Side-chain replacements in an antibody Fv against a bacterial PIN domain protein

The target was a bacterial PIN domain-containing protein: MKIVLDTCALIWWSLDPDKLSQSAKDVCHQMETKKNGLVPSISLWEIAIKIKNKKLDLGVDINKYVASLKKSSVVRIVPIDEDLWLESVKLAWDHRDPVDRVVVALAISHQASIITADREIRNFYSDVIW

The starting binder was an antibody Fv: VH: QVQLQESGPGLVKPSETLSLTCTVSGFVSYYDLWHWVRQAPGKGLEWLGVITHLELTYYNTPFTSRLTISVDTSKNQFSLKLSSVTAADTAVYYCARGYDNSFDHWGQGTLVTVSS VL: EIVLTQSPDFQSVTPKEKVTITCRASQSVDDDLHWYQQKPDQSPKLLIKHASELVSGIPSRFSGSGSGTDFTLTINSLEAEDAATYYCQQSEERPYTFGQGTKLEIK

A model of the two together, with the target as the first chain:
């Protein structure tokens, strides 16, 4: 079973795990053993734009952050191809945030659970961990 | 019970590198975070930085170019290196466990004096 | 960076009195504020986490309150062993920061 992290869950898991819920911590610990995490590449874009806009401080260069994520092998950063973009638009969901829509589309394509605190995602997708 | 112990030289010359090791013993959780905090004589506490379970680091702004925190999991140790030290870096250095966003266990501290 | 300002810087108090120390944050830290006690030549000791949660083993005369920007540490019926410096610390965002400290002495 694959596990998808949204952007906030990714940041907390990697940098500040005490901010995860207990259920999210437990699942992340299993994910680290099974190496079955997925993160859509648009999450990196969201991190980068928030750093540029001074809404987020990782404390480390984003390229080094990405290199560390890849070195761990716990999560795979999934490129967003045409099919996934188009599936994200087709979701019968009125929520407009493209990052959230790609997260959900990725999870559907892998029959995956999503780790997220986001209420919009929790209201739409049944297999959410928080 | 978790216990932390700092070790390293108590005297460092200006412009050289301050190097400390924290040895961790007792029960350790996977998501424990490992911090360094310092306190100049007669002054308050100053957070230096943290290392995560993925070996990702975050350093306090004044130290980003001089500070390196690393971990050796085989020895249950994490380390601090602070390069290009001056007299302003004279302080008691503490290692601390981050748990539930707070520092619930501290080492006893080690004084490092920067002097010729 | 979030600045924490404690008040007072110093207080001389009589045993058995109630003591109140405040910590003000320059921006909201929600409940991610923690209190430490430090006696001379000792390491800091965690007293209160998340604004109001008393840490196991800490005497019940210590309590904390507040959220957002304004926080209070209270010592009900001060004892001689409570002479120390007290620090608040925020963990809402990095870099983590401490207040400047409040020194309590017993008359």
């Amino acid at each position: 079973m694959k596990i998808v992290l949204d952007t906030c869950a990714l940041i907390w898991w990697s940098l500040d795990p005490d901010k995860l819920s207990q259920s999210a911590k437990d699942v992340c610990h299993q994910m680290e053993t099974k190496k079955n995490g997925l993160v859509p590449s648009i999450s990196l874009w969201e991190i980068a734009i928030k750093i540029k806009n001074k809404k987020l401080d990782l404390g480390v260069d984003i390229n080094k952050y990405v290199a560390s994520l890849k070195k761990s092998s716990v999560v795979r950063i999934v490129p967003i191809d045409e099919d996934l973009w188009l599936e994200s638009v087709k979701l019968a969901w009125d929520h407009r945030d493209p990052v959230d829509r790609v997260v959900v589309a990725l999870a559907i394509s892998h029959q995956a659970s999503i780790i997220t605190a986001d209420r919009e995602i929790r209201n739409f997708y049944s297999d959410v961990i928080w | 019970q978790v216990q932390l112990q700092e070790s390293g030289p108590g005297l460092v010359k200006p412009s050289e590198t301050l190097s400390l090791t924290c040895t961790v013993s007792g029960f350790v959780s996977y998501y424990d975070l490992w911090h360094w905090v310092r306190q100049a004589p007669g002054k308050g506490l100053e957070w230096l930085g943290v290392i995560t379970h993925l070996e990702l680091t975050y350093y306090n702004t004044p130290f980003t170019s001089r500070l390196t925190i690393s971990v050796d999991t085989s020895k249950n140790q994490f380390s601090l290196k602070l390069s290009s030290v001056t007299a302003a870096d004279t302080a008691v250095y503490y290692c601390a466990r981050g748990y539930d966003n707070s520092f619930d266990h501290w080492g006893q501290g080690t004084l490092v004096t920067v002097s010729s | 960076e979030i600045v924490l300002t404690q008040s007072p810087d110093f207080q001389s108090v009589t045993p058995k009195e109630k003591v109140t120390i405040t910590c003000r944050a320059s921006q909201s830290v929600d409940d991610d504020l923690h209190w430490y006690q430090q006696k001379p030549d000792q390491s800091p000791k965690l007293l209160i986490k998340h604004a109001s949660e008393l840490v196991s083993g800490i005497p019940s005369r210590f309590s904390g309150s507040g959220s957002g920007t304004d926080f209070t540490l209270t010592i009900n019926s001060l004892e001689a062993e409570d002479a120390a410096t007290y620090y608040c610390q925020q963990s809402e965002e990095r870099p983590y920061t401490f207040g400047q400290g409040t020194k309590l002495e017993i008359k």

All structures and effects on binding described here came from computational prediction, not from experiment. Binder residues carry H: for the heavy chain or L: for the light chain, and target residues have no prefix. Numbering is sequential along each chain.

The site centred on the target stretch W13 to K19, which begins largely nonpolar and ends with the charges of D16, D18 and K19. CDR-H1 lay against P17 and the helix bearing H29 and E32. CDR-H2 covered W13 to L15 and reached the D57 loop and Y65, while CDR-H3 and the light chain faced the charged end. Each trial was compared with the best design so far, called the reference.

Trial 1 combined H to W at position H:53 with Y to K at position H:58. The histidine had hydrogen-bonded to the W13 backbone, while the tyrosine had bonded to D57 and lain along D57 to G59. Predicted binding was greatly reduced. The variant could not be placed reliably on the target, so neither replacement could be singled out.

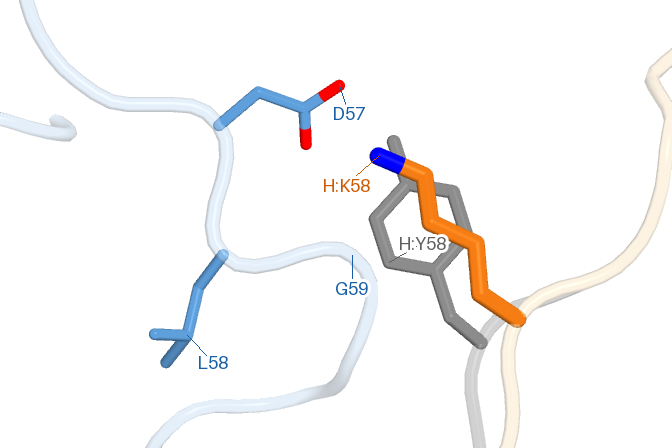
Y to K at position H:58, with the old side chain gray, the new one orange, and target residues D57, L58 and G59 blue. Here and below, any dashes link polar atoms that lie close in one sampled model; some don't hold up in repeat predictions, and the text doesn't count them.

Trial 2 made L to I at position H:33, which touched P17, and H to I at position H:53, the partner of the W13 backbone. By the model, this variant was far less likely to bind. Again no dependable pose emerged. Both trials removed H:H53, which hinted that it mattered without isolating its effect.

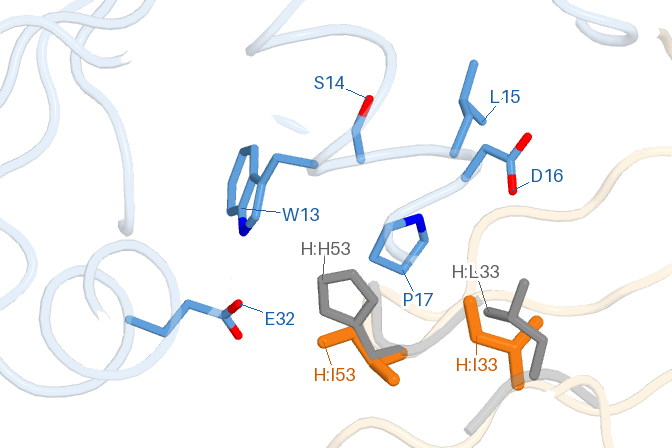
L to I at position H:33 and H to I at position H:53, laid onto the reference pose near W13 to P17 and E32.

Trial 3 made T to P at position H:57, where threonine only grazed G59 and V60. Predicted affinity increased, and the variant became the reference. Proline packed against V60, probably offering a better nonpolar partner, and its ring may also have stiffened CDR-H2.

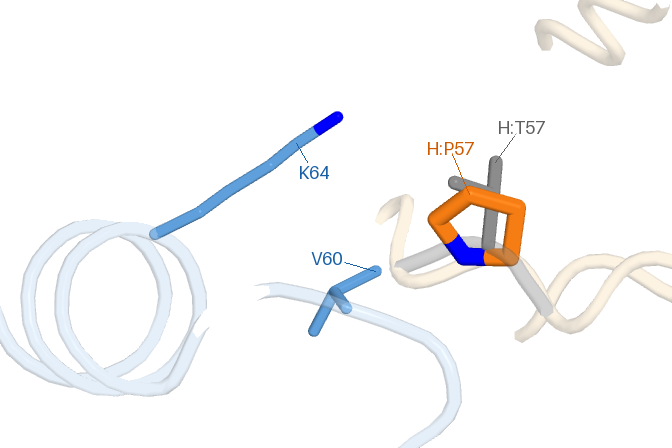
T to P at position H:57, beside V60 and K64.

Trial 4 made Y to R at position H:30. The tyrosine had rested on H29 and E32 and hydrogen-bonded to E32. Predicted binding was essentially unchanged, so the reference stayed. Arginine formed a salt bridge with E32, which perhaps just repaid the lost ring packing.

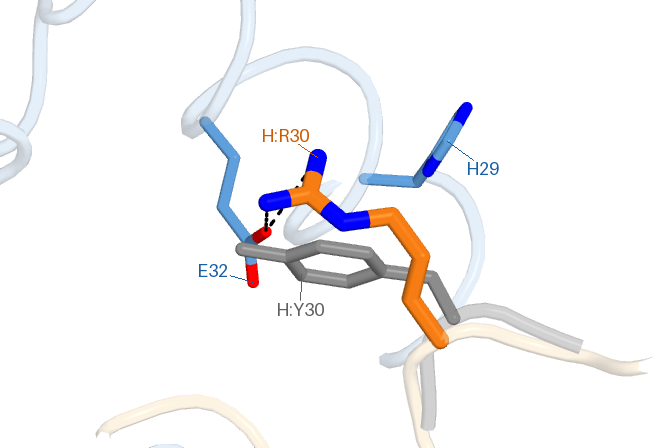
Y to R at position H:30, beside H29 and E32.

Trial 5 replaced the same tyrosine, still against H29 and E32, through Y to W at position H:30. This was predicted to stabilize the complex and was carried forward. Tryptophan touched W13, P17, K25, C28, H29 and E32, while neighbouring H:Y31 gave up its contacts with W13 and C28. The larger ring probably filled the space between the target's helices better.

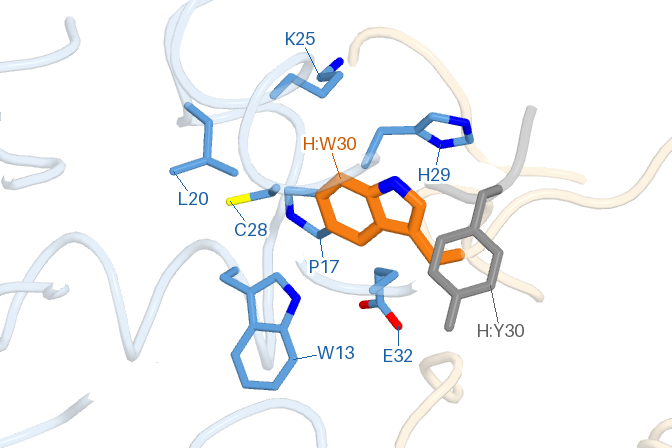
Y to W at position H:30, among W13, P17, K25, C28, H29 and E32.

Trial 6 paired L to I at position H:56 with Y to F at position H:99. The leucine had sat against L15, Y65 and S68, and the tyrosine had only brushed D18. Predicted affinity decreased sharply, and the pair was dropped. Both new residues kept the same partners, and H:H53 gained packing on W13, so the contacts did not explain the loss.

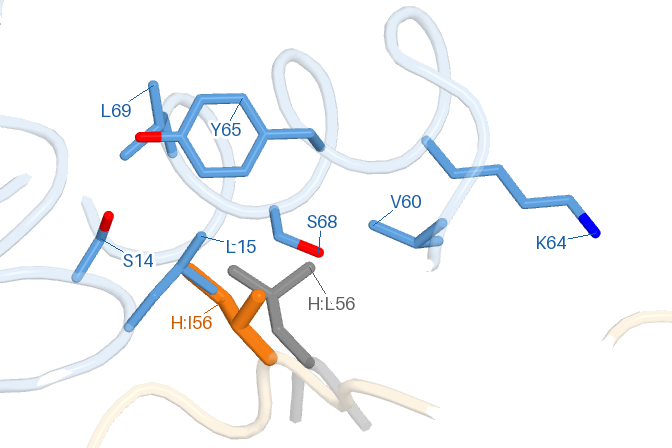
L to I at position H:56, near L15, Y65 and S68.

Trial 7 combined Y to E at position H:31 with D to L at position L:32. The tyrosine by then packed only on P17, and the aspartate formed a salt bridge with K19. Predicted binding was improved, and both replacements entered the reference. Glutamate kept the P17 contact and hydrogen-bonded to H29, whereas leucine scarcely reached K19. With H:W30 in place, a second ring may have been unnecessary, though either replacement could have supplied the gain.

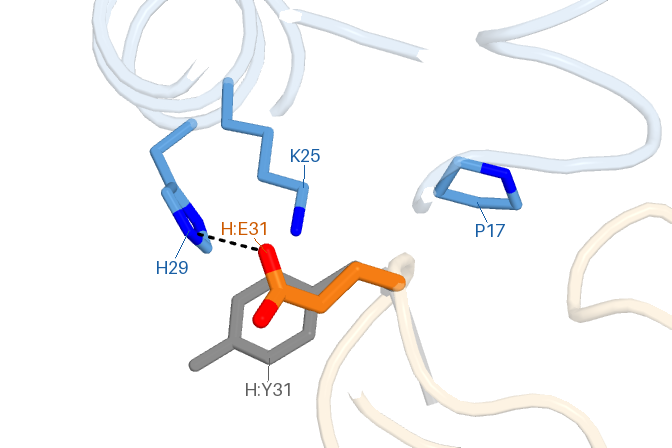
Y to E at position H:31, near P17, K25 and H29.

Trial 8 made L to F at position H:54, which lay on W13 and S14, and Y to M at position H:58, which lay along the D57 loop. The pair was predicted to destabilize the complex severely and was not kept. Phenylalanine added a contact with S72. Methionine touched L15 and G59 but lost D57 and L58, while H:P57 left V60 and H:W30 left L20. Losing the tyrosine's hydrogen bond was a plausible cause, as was a shift forced by the bulkier phenylalanine.

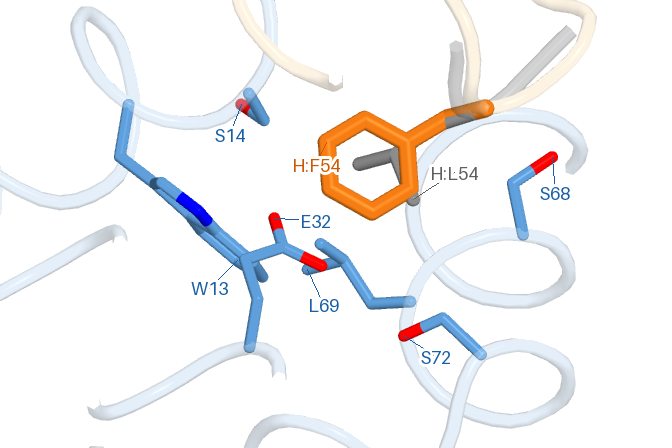
L to F at position H:54, near W13, S14 and S72.

Trial 9 joined T to S at position H:52 with G to Q at position H:98. Threonine had bonded to the S14 backbone and touched L15, while glycine had no lasting contact. Predicted affinity increased, making this the reference. Serine kept the backbone bond without the L15 contact, H:H53 settled against S14, and glutamine hydrogen-bonded to D18. That new bond offered a likely reason, although the two effects were not separated here.

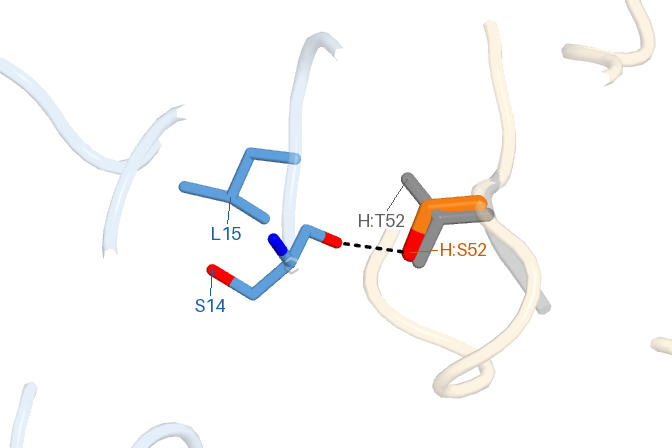
T to S at position H:52, beside S14 and L15.

Trial 10 made L to Y at position H:33, where leucine rested on P17. The model rated the variant much less likely to bind, and leucine stayed. Tyrosine packed on L15 and P17 and bonded to the backbone of S14 and L15. However, H:S52 lost its bond to S14, and L:R94 its salt bridge with D16. The large ring apparently made its contacts at its neighbours' expense.

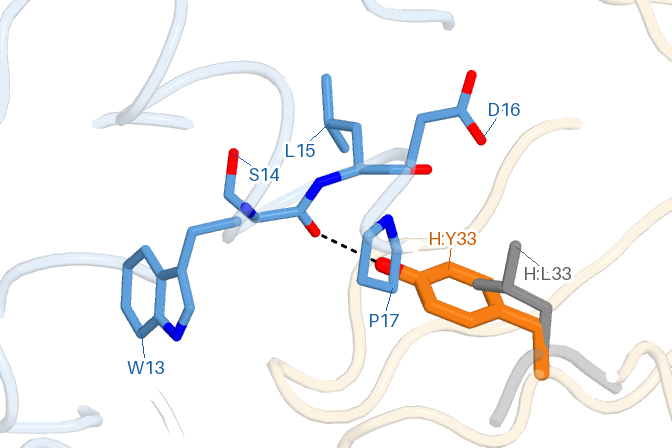
L to Y at position H:33, along W13 to P17.

Trial 11 combined L to V at position H:56 with R to L at position L:94. The leucine had touched L15, Y65 and S68, and the arginine had held D16 by a salt bridge and the L15 backbone by a hydrogen bond. Predicted binding was strongly reduced, and the reference stood. Valine traded S68 for V60, and L:L94 made no steady contact. A new salt bridge from H:E55 to K71 evidently did not compensate.

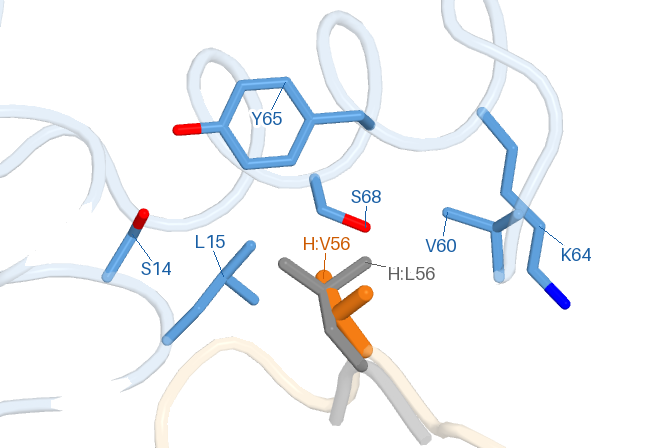
L to V at position H:56, near L15, V60, Y65 and S68.

Trial 12 made E to W at position H:55, which skimmed K64 and K71, and D to Y at position H:100, whose backbone bonded to D18. Predicted affinity decreased, so neither was kept. Tryptophan found no stable partner, while tyrosine retained the backbone bond and added a hydrogen bond to Q22. The L:S91 backbone gained a bond to K19, but L:R94 lost its bridge to D16, which may have outweighed the additions.

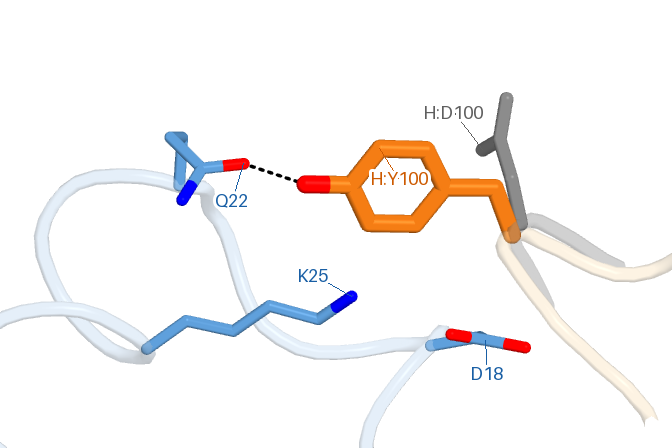
D to Y at position H:100, near D18, Q22 and K25.

Trial 13 made Q to F at position H:98, where glutamine hydrogen-bonded to D18. The replacement was predicted to destabilize the complex and was set aside. Phenylalanine, which has no side-chain donor for a carboxylate, hardly met D18. This supported a contribution from glutamine in trial 9.

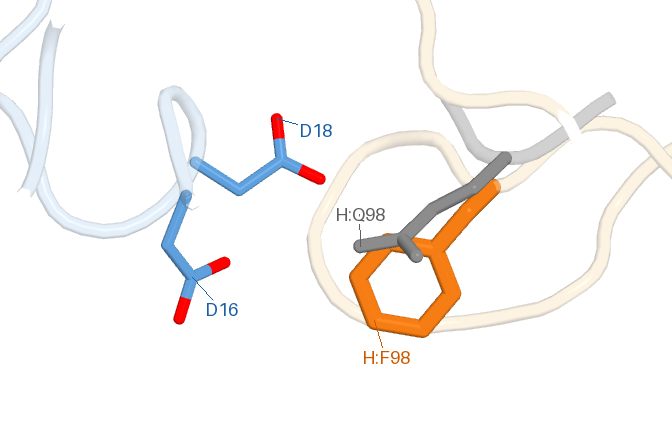
Q to F at position H:98, beside D16 and D18.

Trial 14 made D to K at position H:100, a backbone partner of D18. Predicted affinity stayed about level, and the reference was retained. Lysine made the same bond. Reversing the charge probably mattered little because the contact ran through the main chain.

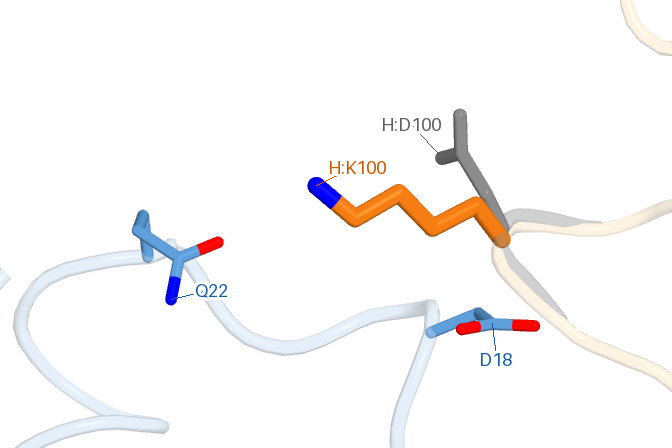
D to K at position H:100, beside D18 and Q22.

Trial 15 made L to Q at position H:54, where leucine covered W13 and S14. By the model, the variant was about as likely to bind, and leucine remained. Glutamine kept both contacts and hydrogen-bonded to S72, perhaps only offsetting the cost of taking an amide out of water.

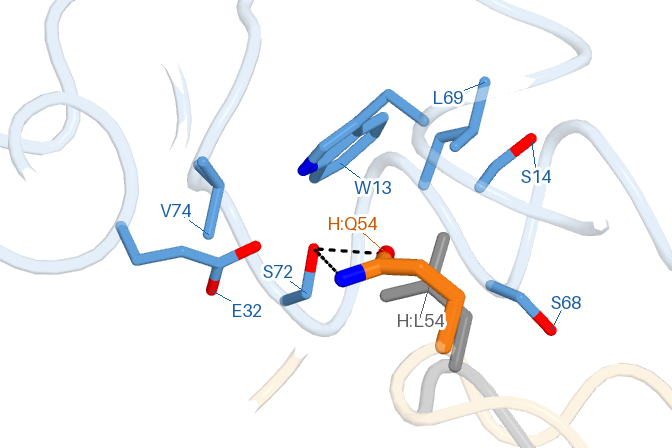
L to Q at position H:54, near W13, S14 and S72.

Trial 16 made R to S at position L:94, which engaged D16 and the L15 backbone. Predicted binding was reduced, so arginine stayed. Serine, like leucine in trial 11, made no persistent contact, suggesting that this position needed arginine's reach and positive charge.

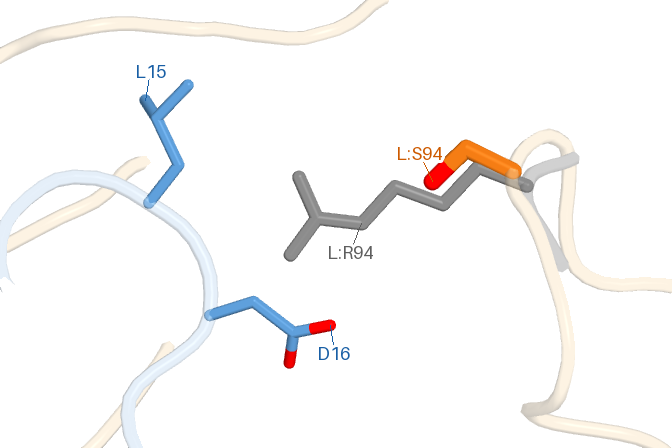
R to S at position L:94, beside L15 and D16.

Trial 17 paired N to D at position H:101 with D to R at position L:30. Asparagine had packed on D18 and bonded to it through the backbone, while L:D30 had no regular partner. Predicted binding was roughly unchanged, and neither was adopted. H:D101 preserved both interactions but brought a like charge near D18, and L:R30 just grazed K19. Any repulsion was apparently small or offset by the other replacement.

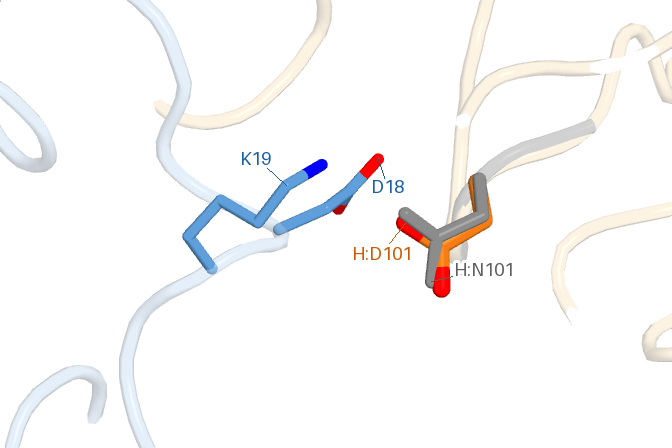
N to D at position H:101, beside D18 and K19.

The best design overall was the variant from trial 9: VH: QVQLQESGPGLVKPSETLSLTCTVSGFVSWEDLWHWVRQAPGKGLEWLGVISHLELPYYNTPFTSRLTISVDTSKNQFSLKLSSVTAADTAVYYCARQYDNSFDHWGQGTLVTVSS VL: EIVLTQSPDFQSVTPKEKVTITCRASQSVDDLLHWYQQKPDQSPKLLIKHASELVSGIPSRFSGSGSGTDFTLTINSLEAEDAATYYCQQSEERPYTFGQGTKLEIK

Its predicted binding was greatly improved over the start, and its interface was modelled with confidence. It differed from the start by H:W30, H:E31, H:S52, H:P57, H:Q98 and L:L32.

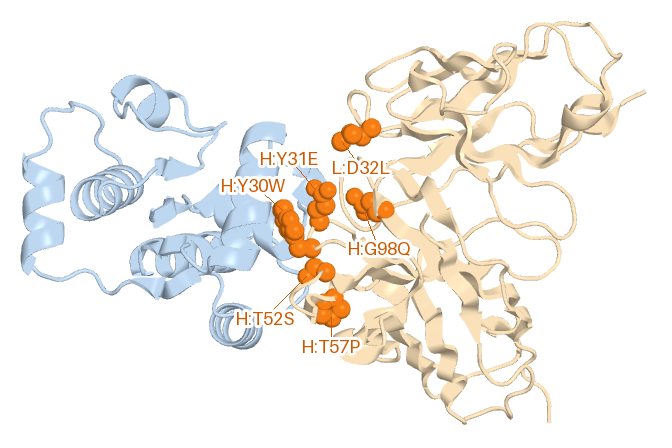
The whole final complex, with the target pale blue, the binder pale orange, and side chains that differ from the start as orange spheres.

For this target, the predictions favored a large aromatic at H:30 spanning W13, P17 and the H29 helix, and proline at H:57 against V60. At the acidic end they favored a hydrogen-bond donor such as glutamine at H:98 for D18, and arginine at L:94 for D16. They also supported keeping H:H53, H:L56 and H:Y58 and adopting H:E31, H:S52 and L:L32, though that evidence came only from paired replacements. Position H:54 tolerated glutamine, and H:100 tolerated lysine. The predictions disfavored tyrosine in place of leucine at H:33, a nonpolar ring at H:98, and added contacts that came with the loss of existing bonds to S14 or D16.